# Fitting a nanobody to a Sphingomonas DUF6950 protein

The site on this Sphingomonas DUF6950 domain-containing protein poses a mixed chemical problem. A helical stretch sets nonpolar side chains beside arginines, while nearby loops and strands offer acids and exposed backbone groups. A binder must cover the greasy parts without burying polar groups unpaired.

Target sequence: MTRRVDWEHRLADYLDSVRTKRYAFGSHDCMMHAANAVKAMTGTDYARGLRRKYRSMASGIRLLREIGFDSIPALVTAKLGDQIPPALARRGDIVLFEGSTGVAMTDFAYFVGNVEGEPEGLVRVPRAQWEGAWRVT

Starting nanobody: QVQLQESGGGLVQAGGSLRLSCAASGSISDDYLMTWYRQAPGKQREWVATMIDEDDSLYASSVEGRFTLSRDNAKNTVYLQMNSLKPEDTAVYYCNLQAGPRRYWGQGTQVTVSS

The two are predicted to dock like this:
Amino acid sequence: MTRRVDWEHRLADYLDSVRTKRYAFGSHDCMMHAANAVKAMTGTDYARGLRRKYRSMASGIRLLREIGFDSIPALVTAKLGDQIPPALARRGDIVLFEGSTGVAMTDFAYFVGNVEGEPEGLVRVPRAQWEGAWRVT
Amino acid sequence: QVQLQESGGGLVQAGGSLRLSCAASGSISDDYLMTWYRQAPGKQREWVATMIDEDDSLYASSVEGRFTLSRDNAKNTVYLQMNSLKPEDTAVYYCNLQAGPRRYWGQGTQVTVSS
Repeated sequence: MTRRVDWEHRLADYLDSVRTKRYAFGSHDCMMHAANAVKAMTGTDYARGLRRKYRSMASGIRLLREIGFDSIPALVTAKLGDQIPPALARRGDIVLFEGSTGVAMTDFAYFVGNVEGEPEGLVRVPRAQWEGAWRVT
Repeated sequence: QVQLQESGGGLVQAGGSLRLSCAASGSISDDYLMTWYRQAPGKQREWVATMIDEDDSLYASSVEGRFTLSRDNAKNTVYLQMNSLKPEDTAVYYCNLQAGPRRYWGQGTQVTVSS
């Protein structure tokens, strides 16, 4: 899969569209957020077979296992290739933090989540905390 | 608000056993994942095991067959039974709870395995 010529605009539009979106299993969650960002940038939906097929944490993990993966990072590796050092991640690449996947900006990445007591939406995870990355070409 | 408290760590000889507990307090939905991580000095935090539900768990290859997760729903507590311990299992063990967009961490419990 390859980034479209206007990938920066498409990524910005995606992020704007979900900035305050509520968490929803199978459409806007720890797994789907990265897939949605990749789809926006490339037009390829690597999570097409998983989309809207689960409604809980447990059913999501079981669905991954049924199709041959024991974790979200394993799925992303199969779709995007081997992890690269997080220091090499560039804007638009996918990054790993605490078992979830997010989308890299320059100095932070957007993940689905919230700070307790604040509205749902996207949270920023500083580059120093990234545990791994995947190139989106 | 959810608070997590790990307990049951300590010093044990190689080949020995420990049972870690992660007790959760506060209002928790029934739909959550409880995960154990560990971190040895100078290393990145490493995934150990995840309890998906009472009858379904995942384990890292380095601990599979030696570690077993279990749960006491009445106490909102998940246990990690660690058998056949090795010096390389020495680490601070952390429990993590994820309920939708929310994540909670305990402060950790030290496990030290001497040869």

Numbering is sequential along each chain rather than following an antibody scheme. Each mutant is made from the best design so far, the template, and compared with it. The effects of replacements are inferred from models, so structures and outcomes alike are computed, not measured.

## 1. Q98W+R103K

In the binder's CDR3, Gln98 rests against target Met57, while Arg103 touches target Glu98 and hydrogen-bonds to Ser100. With both replacements applied, binding is presumably greatly enhanced, and this mutant becomes the template.

Trp98 spreads across the target's Cys30, Met57, Gly99 and Ser100. Lys103 keeps the arginine's contacts and adds hydrogen bonds to the backbone of target Phe97 and Glu98. Broader burial and better polar pairing may both contribute.

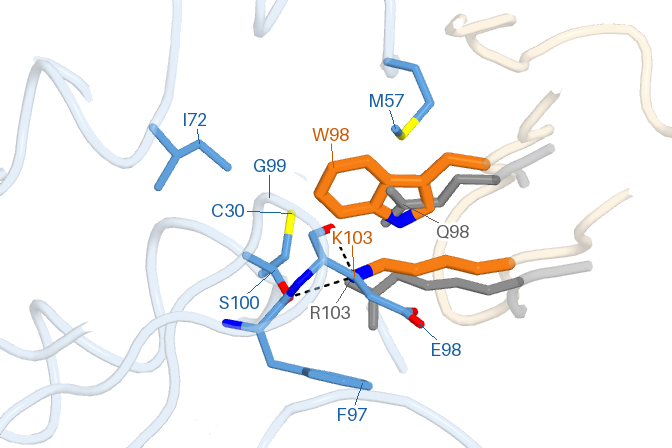
Q98W+R103K near target Cys30, Met57 and Phe97 to Ser100, with old side chains gray, new ones orange and target residues blue. Dashes in these pictures mark polar contacts in a single prediction; some don't hold up in repeat predictions, and the text doesn't count them.

## 2. D31E+L33P

In CDR1, Asp31 lies against target Ser56 and Met57 and hydrogen-bonds to the Met57 backbone. Binder Leu33 covers target Met57 and Ile61. Modelling indicates that this pair hurts binding badly, so the template stays.

Glu31 only grazes target Ala58, and binder Gln1 loses its packing against target Glu116. Pro33 retains the leucine's partners but may distort the loop. Glutamate's extra carbon probably carries the acid past its backbone partner.

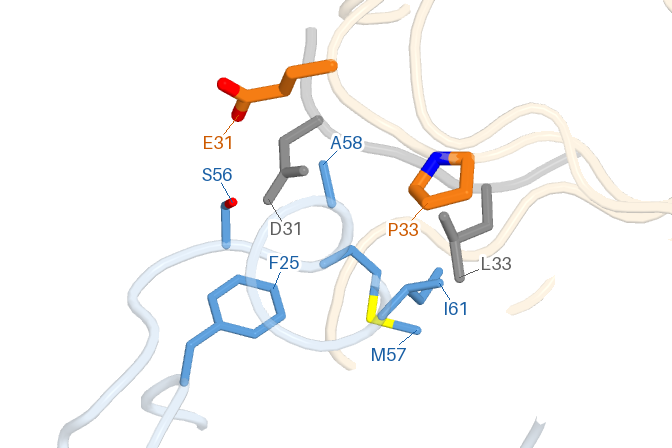
D31E+L33P beside target Ser56, Met57, Ala58 and Ile61.

## 3. D31E+Y32R

Asp31, bonded to the target's Met57 backbone, changes here along with Tyr32, which only brushes Met57. The variant should bind less tightly than the template and is dropped.

Arg32 is as peripheral as the tyrosine, while Glu31 again misses the hydrogen bond and merely skims target Phe25, Ser56 and Met57. The repeated loss suggests that length matters here even when charge is conserved.

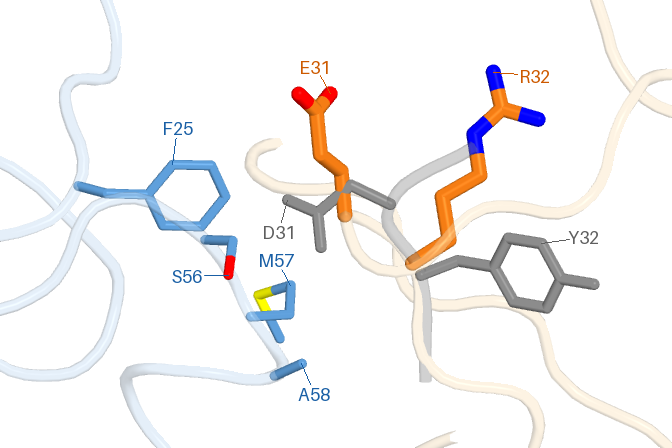
D31E+Y32R near target Phe25, Ser56 and Met57.

## 4. E54P+R102F

Glu54 in CDR2 has no lasting target contact, and Arg102 in CDR3 hydrogen-bonds to target Asn114. This mutant should bind about as avidly as the template, which is retained.

Pro54 also makes no steady contact. Phe102 leans on Asn114, and binder Gln1 stops packing against target Glu116. Trading a hydrogen bond for ring packing may be a roughly even exchange.

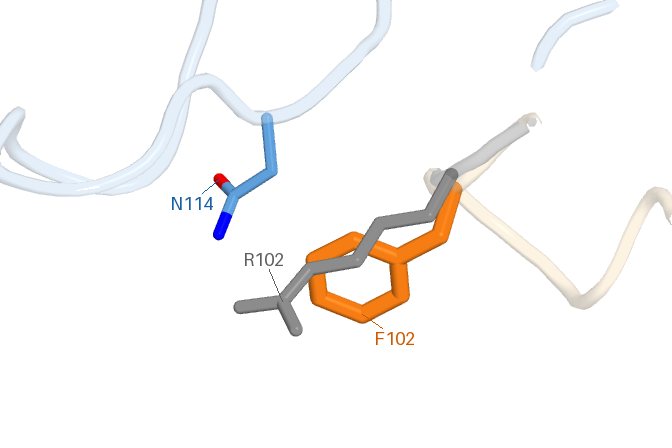
R102F beside target Asn114.

## 5. D30S+R102F

The replacement of Arg102, partner of target Asn114, now accompanies one at CDR1 Asp30, which has no steady contact. With these applied, binding is presumably maintained, and the template is unchanged.

Ser30 gains no partner, and Phe102 again settles against Asn114. A second level result suggests that the arginine's charge is dispensable.

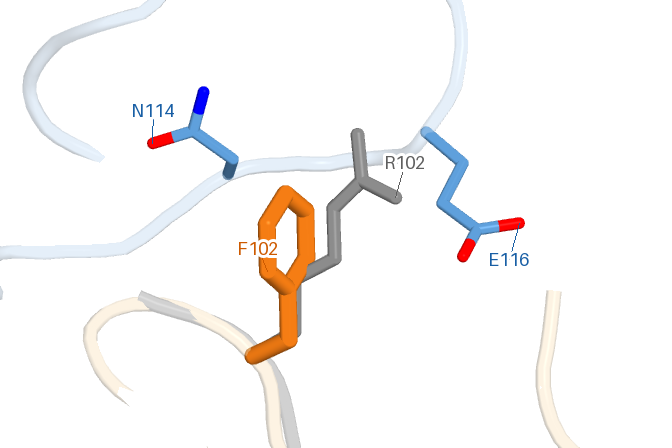
R102F near target Asn114 and Glu116.

## 6. E54P+L58M

In CDR2, Glu54 has no regular partner, while Leu58 lies against target Arg65 and Asp70. The pair is predicted to help binding, and this mutant becomes the template.

Met58 touches the same two residues and Pro54 still has none, so the contacts do not explain the gain. Flexible methionine may fit better along the arginine's carbon chain, or proline may steady the loop. E54P brought no net gain in mutant 4, which tentatively points to methionine.

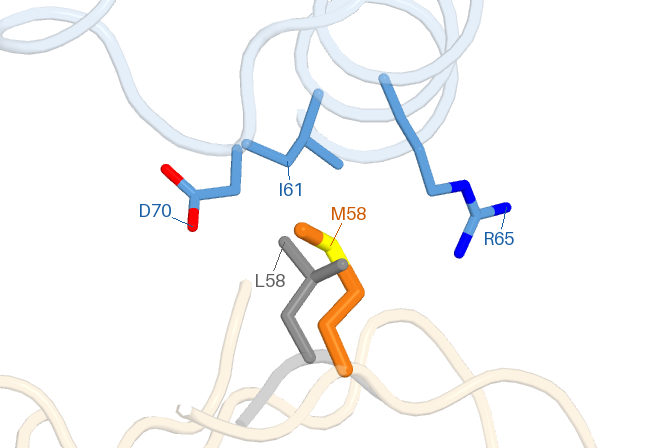
L58M near target Ile61, Arg65 and Asp70.

## 7. M58S+K103R

Binder Met58 covers target Arg65 and Asp70. Lys103 hydrogen-bonds to target Ser100 and the backbone of Phe97 and Glu98. The variant should bind far less tightly than the template and is discarded.

Ser58 scarcely reaches Arg65. Arg103 keeps Ser100 but loses the backbone bonds, perhaps because its broad, flat tip fits less well than lysine's compact amine. Binder Ile52 and Arg102 also lose packing against target Arg62 and Asn114, respectively. Either replacement could be responsible.

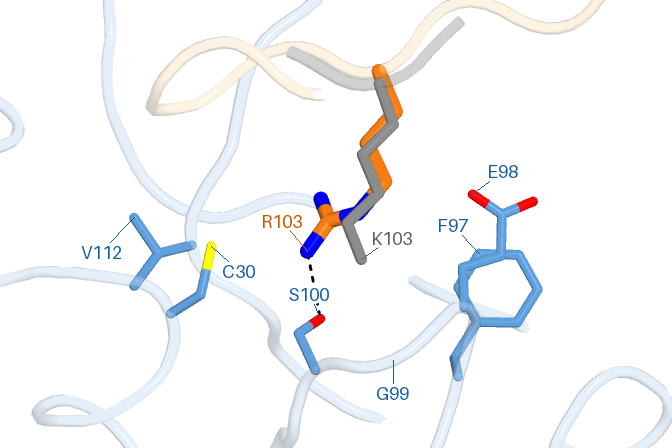
K103R beside target Phe97, Glu98, Gly99 and Ser100.

## 8. L33S+I52V

Binder Leu33 covers target Met57 and Ile61, and Ile52 in CDR2 meets target Ala58, Ile61 and Arg62. This mutant should bind much less avidly, so the template stands.

No reliable binding arrangement emerges, leaving new contacts unknown. Both replacements remove carbon around target Ile61 and plausibly hollow out a shared hydrophobic patch.

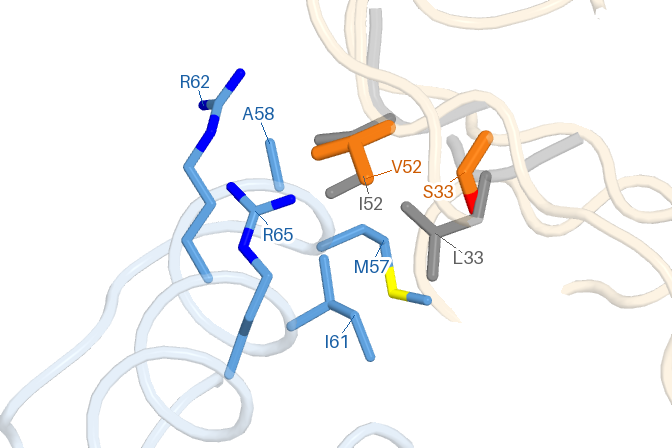
L33S+I52V laid onto the earlier design's pose, near target Met57, Ala58, Ile61 and Arg62.

## 9. D31T+K103R

In this template, Asp31 hydrogen-bonds to the backbone of target Met57 and Ala58, and Lys103 to that of Phe97 and Glu98. With both replaced, binding is presumably sharply reduced, and neither change is kept.

The model cannot place this mutant with confidence. Threonine lacks aspartate's carboxylate, and arginine misses the backbone bonds in earlier models, so two polar anchors may weaken together.

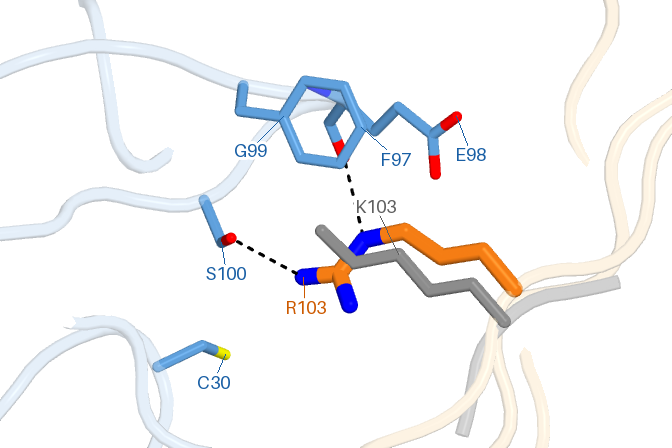
K103R near target Cys30, Phe97, Glu98 and Ser100.

## 10. S29P+R102F

Ser29 in CDR1 makes no steady contact, while Arg102 hydrogen-bonds to target Asn114 and touches Glu116. Modelling indicates that the pair helps binding, making this mutant the template.

Phe102 rests on Asn114 as before, and Pro29 has no lasting partner. Since both earlier R102F mutants came out level, proline may help by stiffening CDR1 near Asp31. The template has also changed since then, so the credit is uncertain.

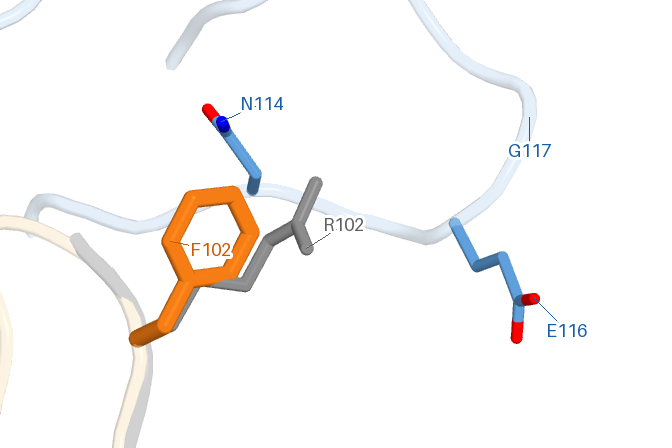
R102F near target Asn114, Glu116 and Gly117.

## 11. D56I+K103Y

Asp56 in CDR2 forms salt bridges with target Arg62 and Arg65, while Lys103 bonds to the target's Phe97 and Glu98 backbone and to Ser100. The variant should bind far less tightly than the template and is set aside.

Its placement is too uncertain to read contacts. Isoleucine cannot pair with arginines, and tyrosine cannot donate several hydrogen bonds as lysine does, so both sites probably suffer.

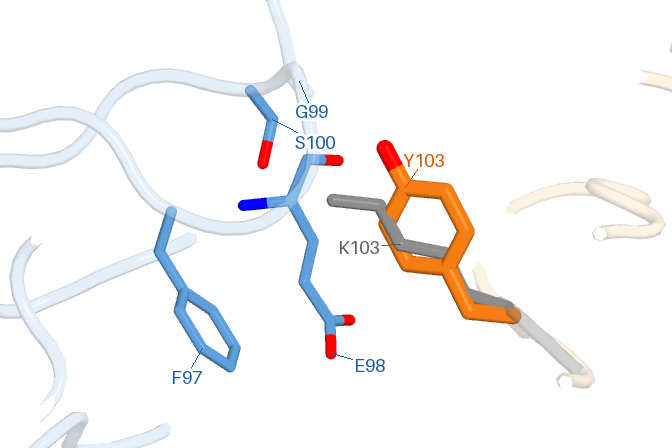
K103Y laid onto the earlier design's pose, beside target Phe97 to Ser100.

## 12. D31E+I52E

Binder Asp31 holds the backbone of target Met57, and Ile52 nestles against target Ala58, Ile61 and Arg62. This mutant should bind much less avidly, leaving the template in place.

No dependable complex is modelled. Besides lengthening residue 31 again, the pair puts a charge against nonpolar surface, a cost that nearby Arg62 may not repay.

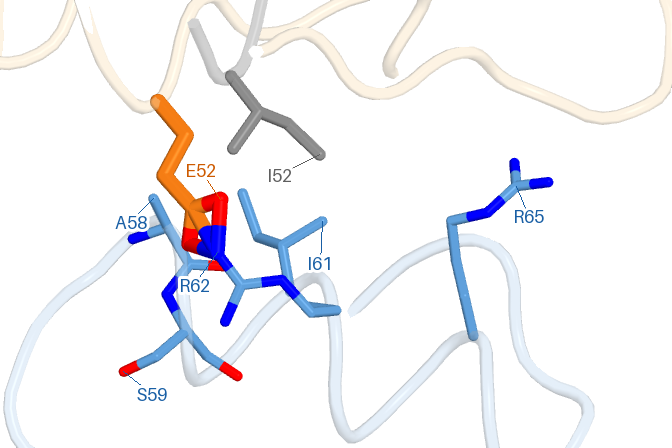
I52E near target Ala58, Ile61, Arg62 and Arg65.

## 13. A99M+F102W

In CDR3, Ala99 just brushes target Met57, and Phe102 rests on target Asn114. With both enlarged, binding is presumably reduced, and the template is kept.

Met99 finds no steady partner, while Trp102 extends over target Asn114, Val115 and Glu116. Binder Asp31 gains a bond to the target's Ala58 backbone, but framework Gln44 loses one to the Glu131 backbone. The extra bulk may shift the nanobody, and wider contact need not mean a better fit.

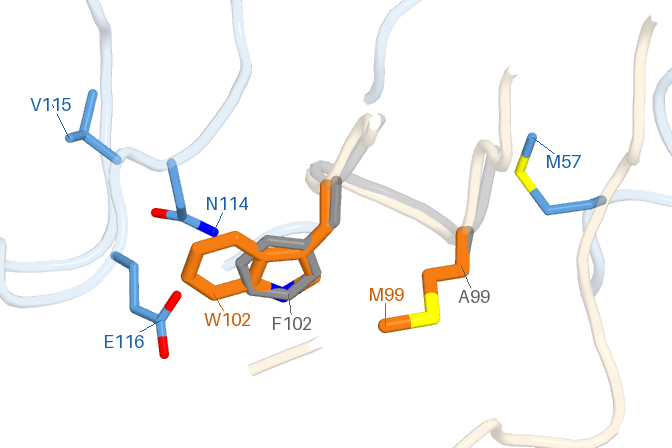
A99M+F102W near target Met57, Asn114, Val115 and Glu116.

## 14. L33Y+D53N

Binder Leu33 sits on target Met57 and Ile61, and Asp53 in CDR2 forms a salt bridge with target Arg62. The pair is predicted to hurt binding severely and is not carried forward.

No convincing pose results. Tyrosine may crowd the hydrophobic patch, while asparagine keeps aspartate's shape but gives up the charge that complements Arg62.

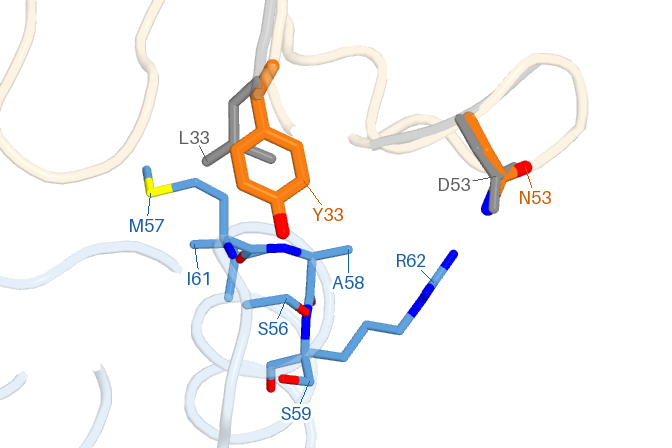
L33Y+D53N laid onto the earlier design's pose, near target Met57, Ile61 and Arg62.

## 15. L33M+P101T

Binder Leu33 contacts target Met57 and Ile61, and Pro101 in CDR3 lies against target Tyr23, Gly113 and Asn114. The variant should bind far less tightly than the template and is not adopted.

Met33 keeps both partners. Thr101 touches target Tyr23, Val112 and Gly113 and hydrogen-bonds to Asn114. However, binder Asp31 loses its hold on target Ser56 and Met57. Methionine may displace CDR1, or losing proline may loosen CDR3.

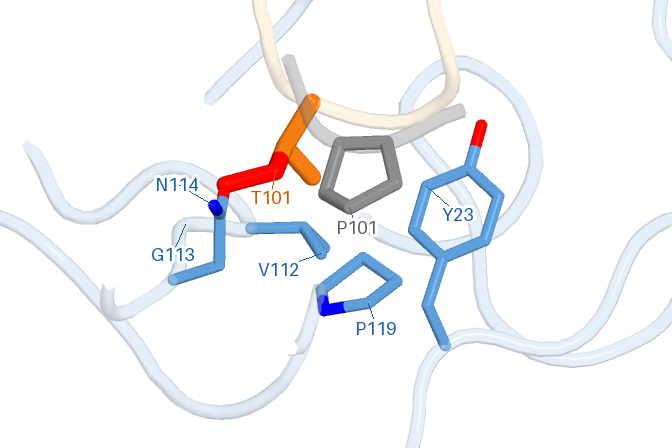
P101T near target Tyr23, Val112, Gly113 and Asn114.

## What this target wants from a binder

The best design is mutant 10, carrying S29P+E54P+L58M+Q98W+R102F+R103K. It is predicted to bind far better than the starting nanobody, with a confidently modelled interface.

Final nanobody: QVQLQESGGGLVQAGGSLRLSCAASGSIPDDYLMTWYRQAPGKQREWVATMIDPDDSMYASSVEGRFTLSRDNAKNTVYLQMNSLKPEDTAVYYCNLWAGPFKYWGQGTQVTVSS

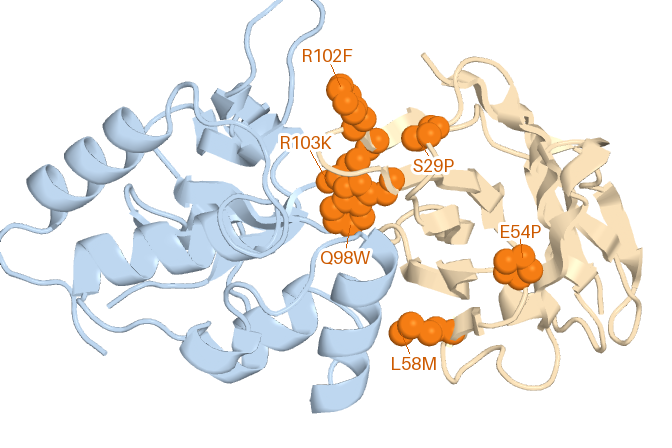
The final complex, with the target pale blue, the binder pale orange and side chains that differ from the start as orange spheres.

Because replacements came in pairs, individual preferences remain inferences. The predictions favor a nonpolar center, with binder Leu33 and Ile52 around target Ile61, and Trp98 spanning target Cys30, Met57, Gly99 and Ser100. Binder Met58 lies along target Arg65, and Pro101 against target Tyr23.

Around this center, they favor closely fitted polar groups: a short acid at binder position 31 for the target's Met57 backbone, aspartates at 53 and 56 facing its Arg62 and Arg65, and lysine at 103 for its Phe97 and Glu98 backbone. Framework Gln1 and Trp105 meet target Glu116 and Glu98, respectively, while Gln44 and Arg45 engage target Glu131, though none of these is varied. Binder position 102 accepts arginine or phenylalanine, and prolines at 29 and 54 may help without touching the target.

The predictions argue against shrinking or charging the nonpolar center, neutralizing Asp53 or Asp56, and adding bulk at 99 and 102 together. Even conservative swaps call for caution, since every mutant that replaces Asp31, Leu33 or Lys103 is predicted to bind worse than its template.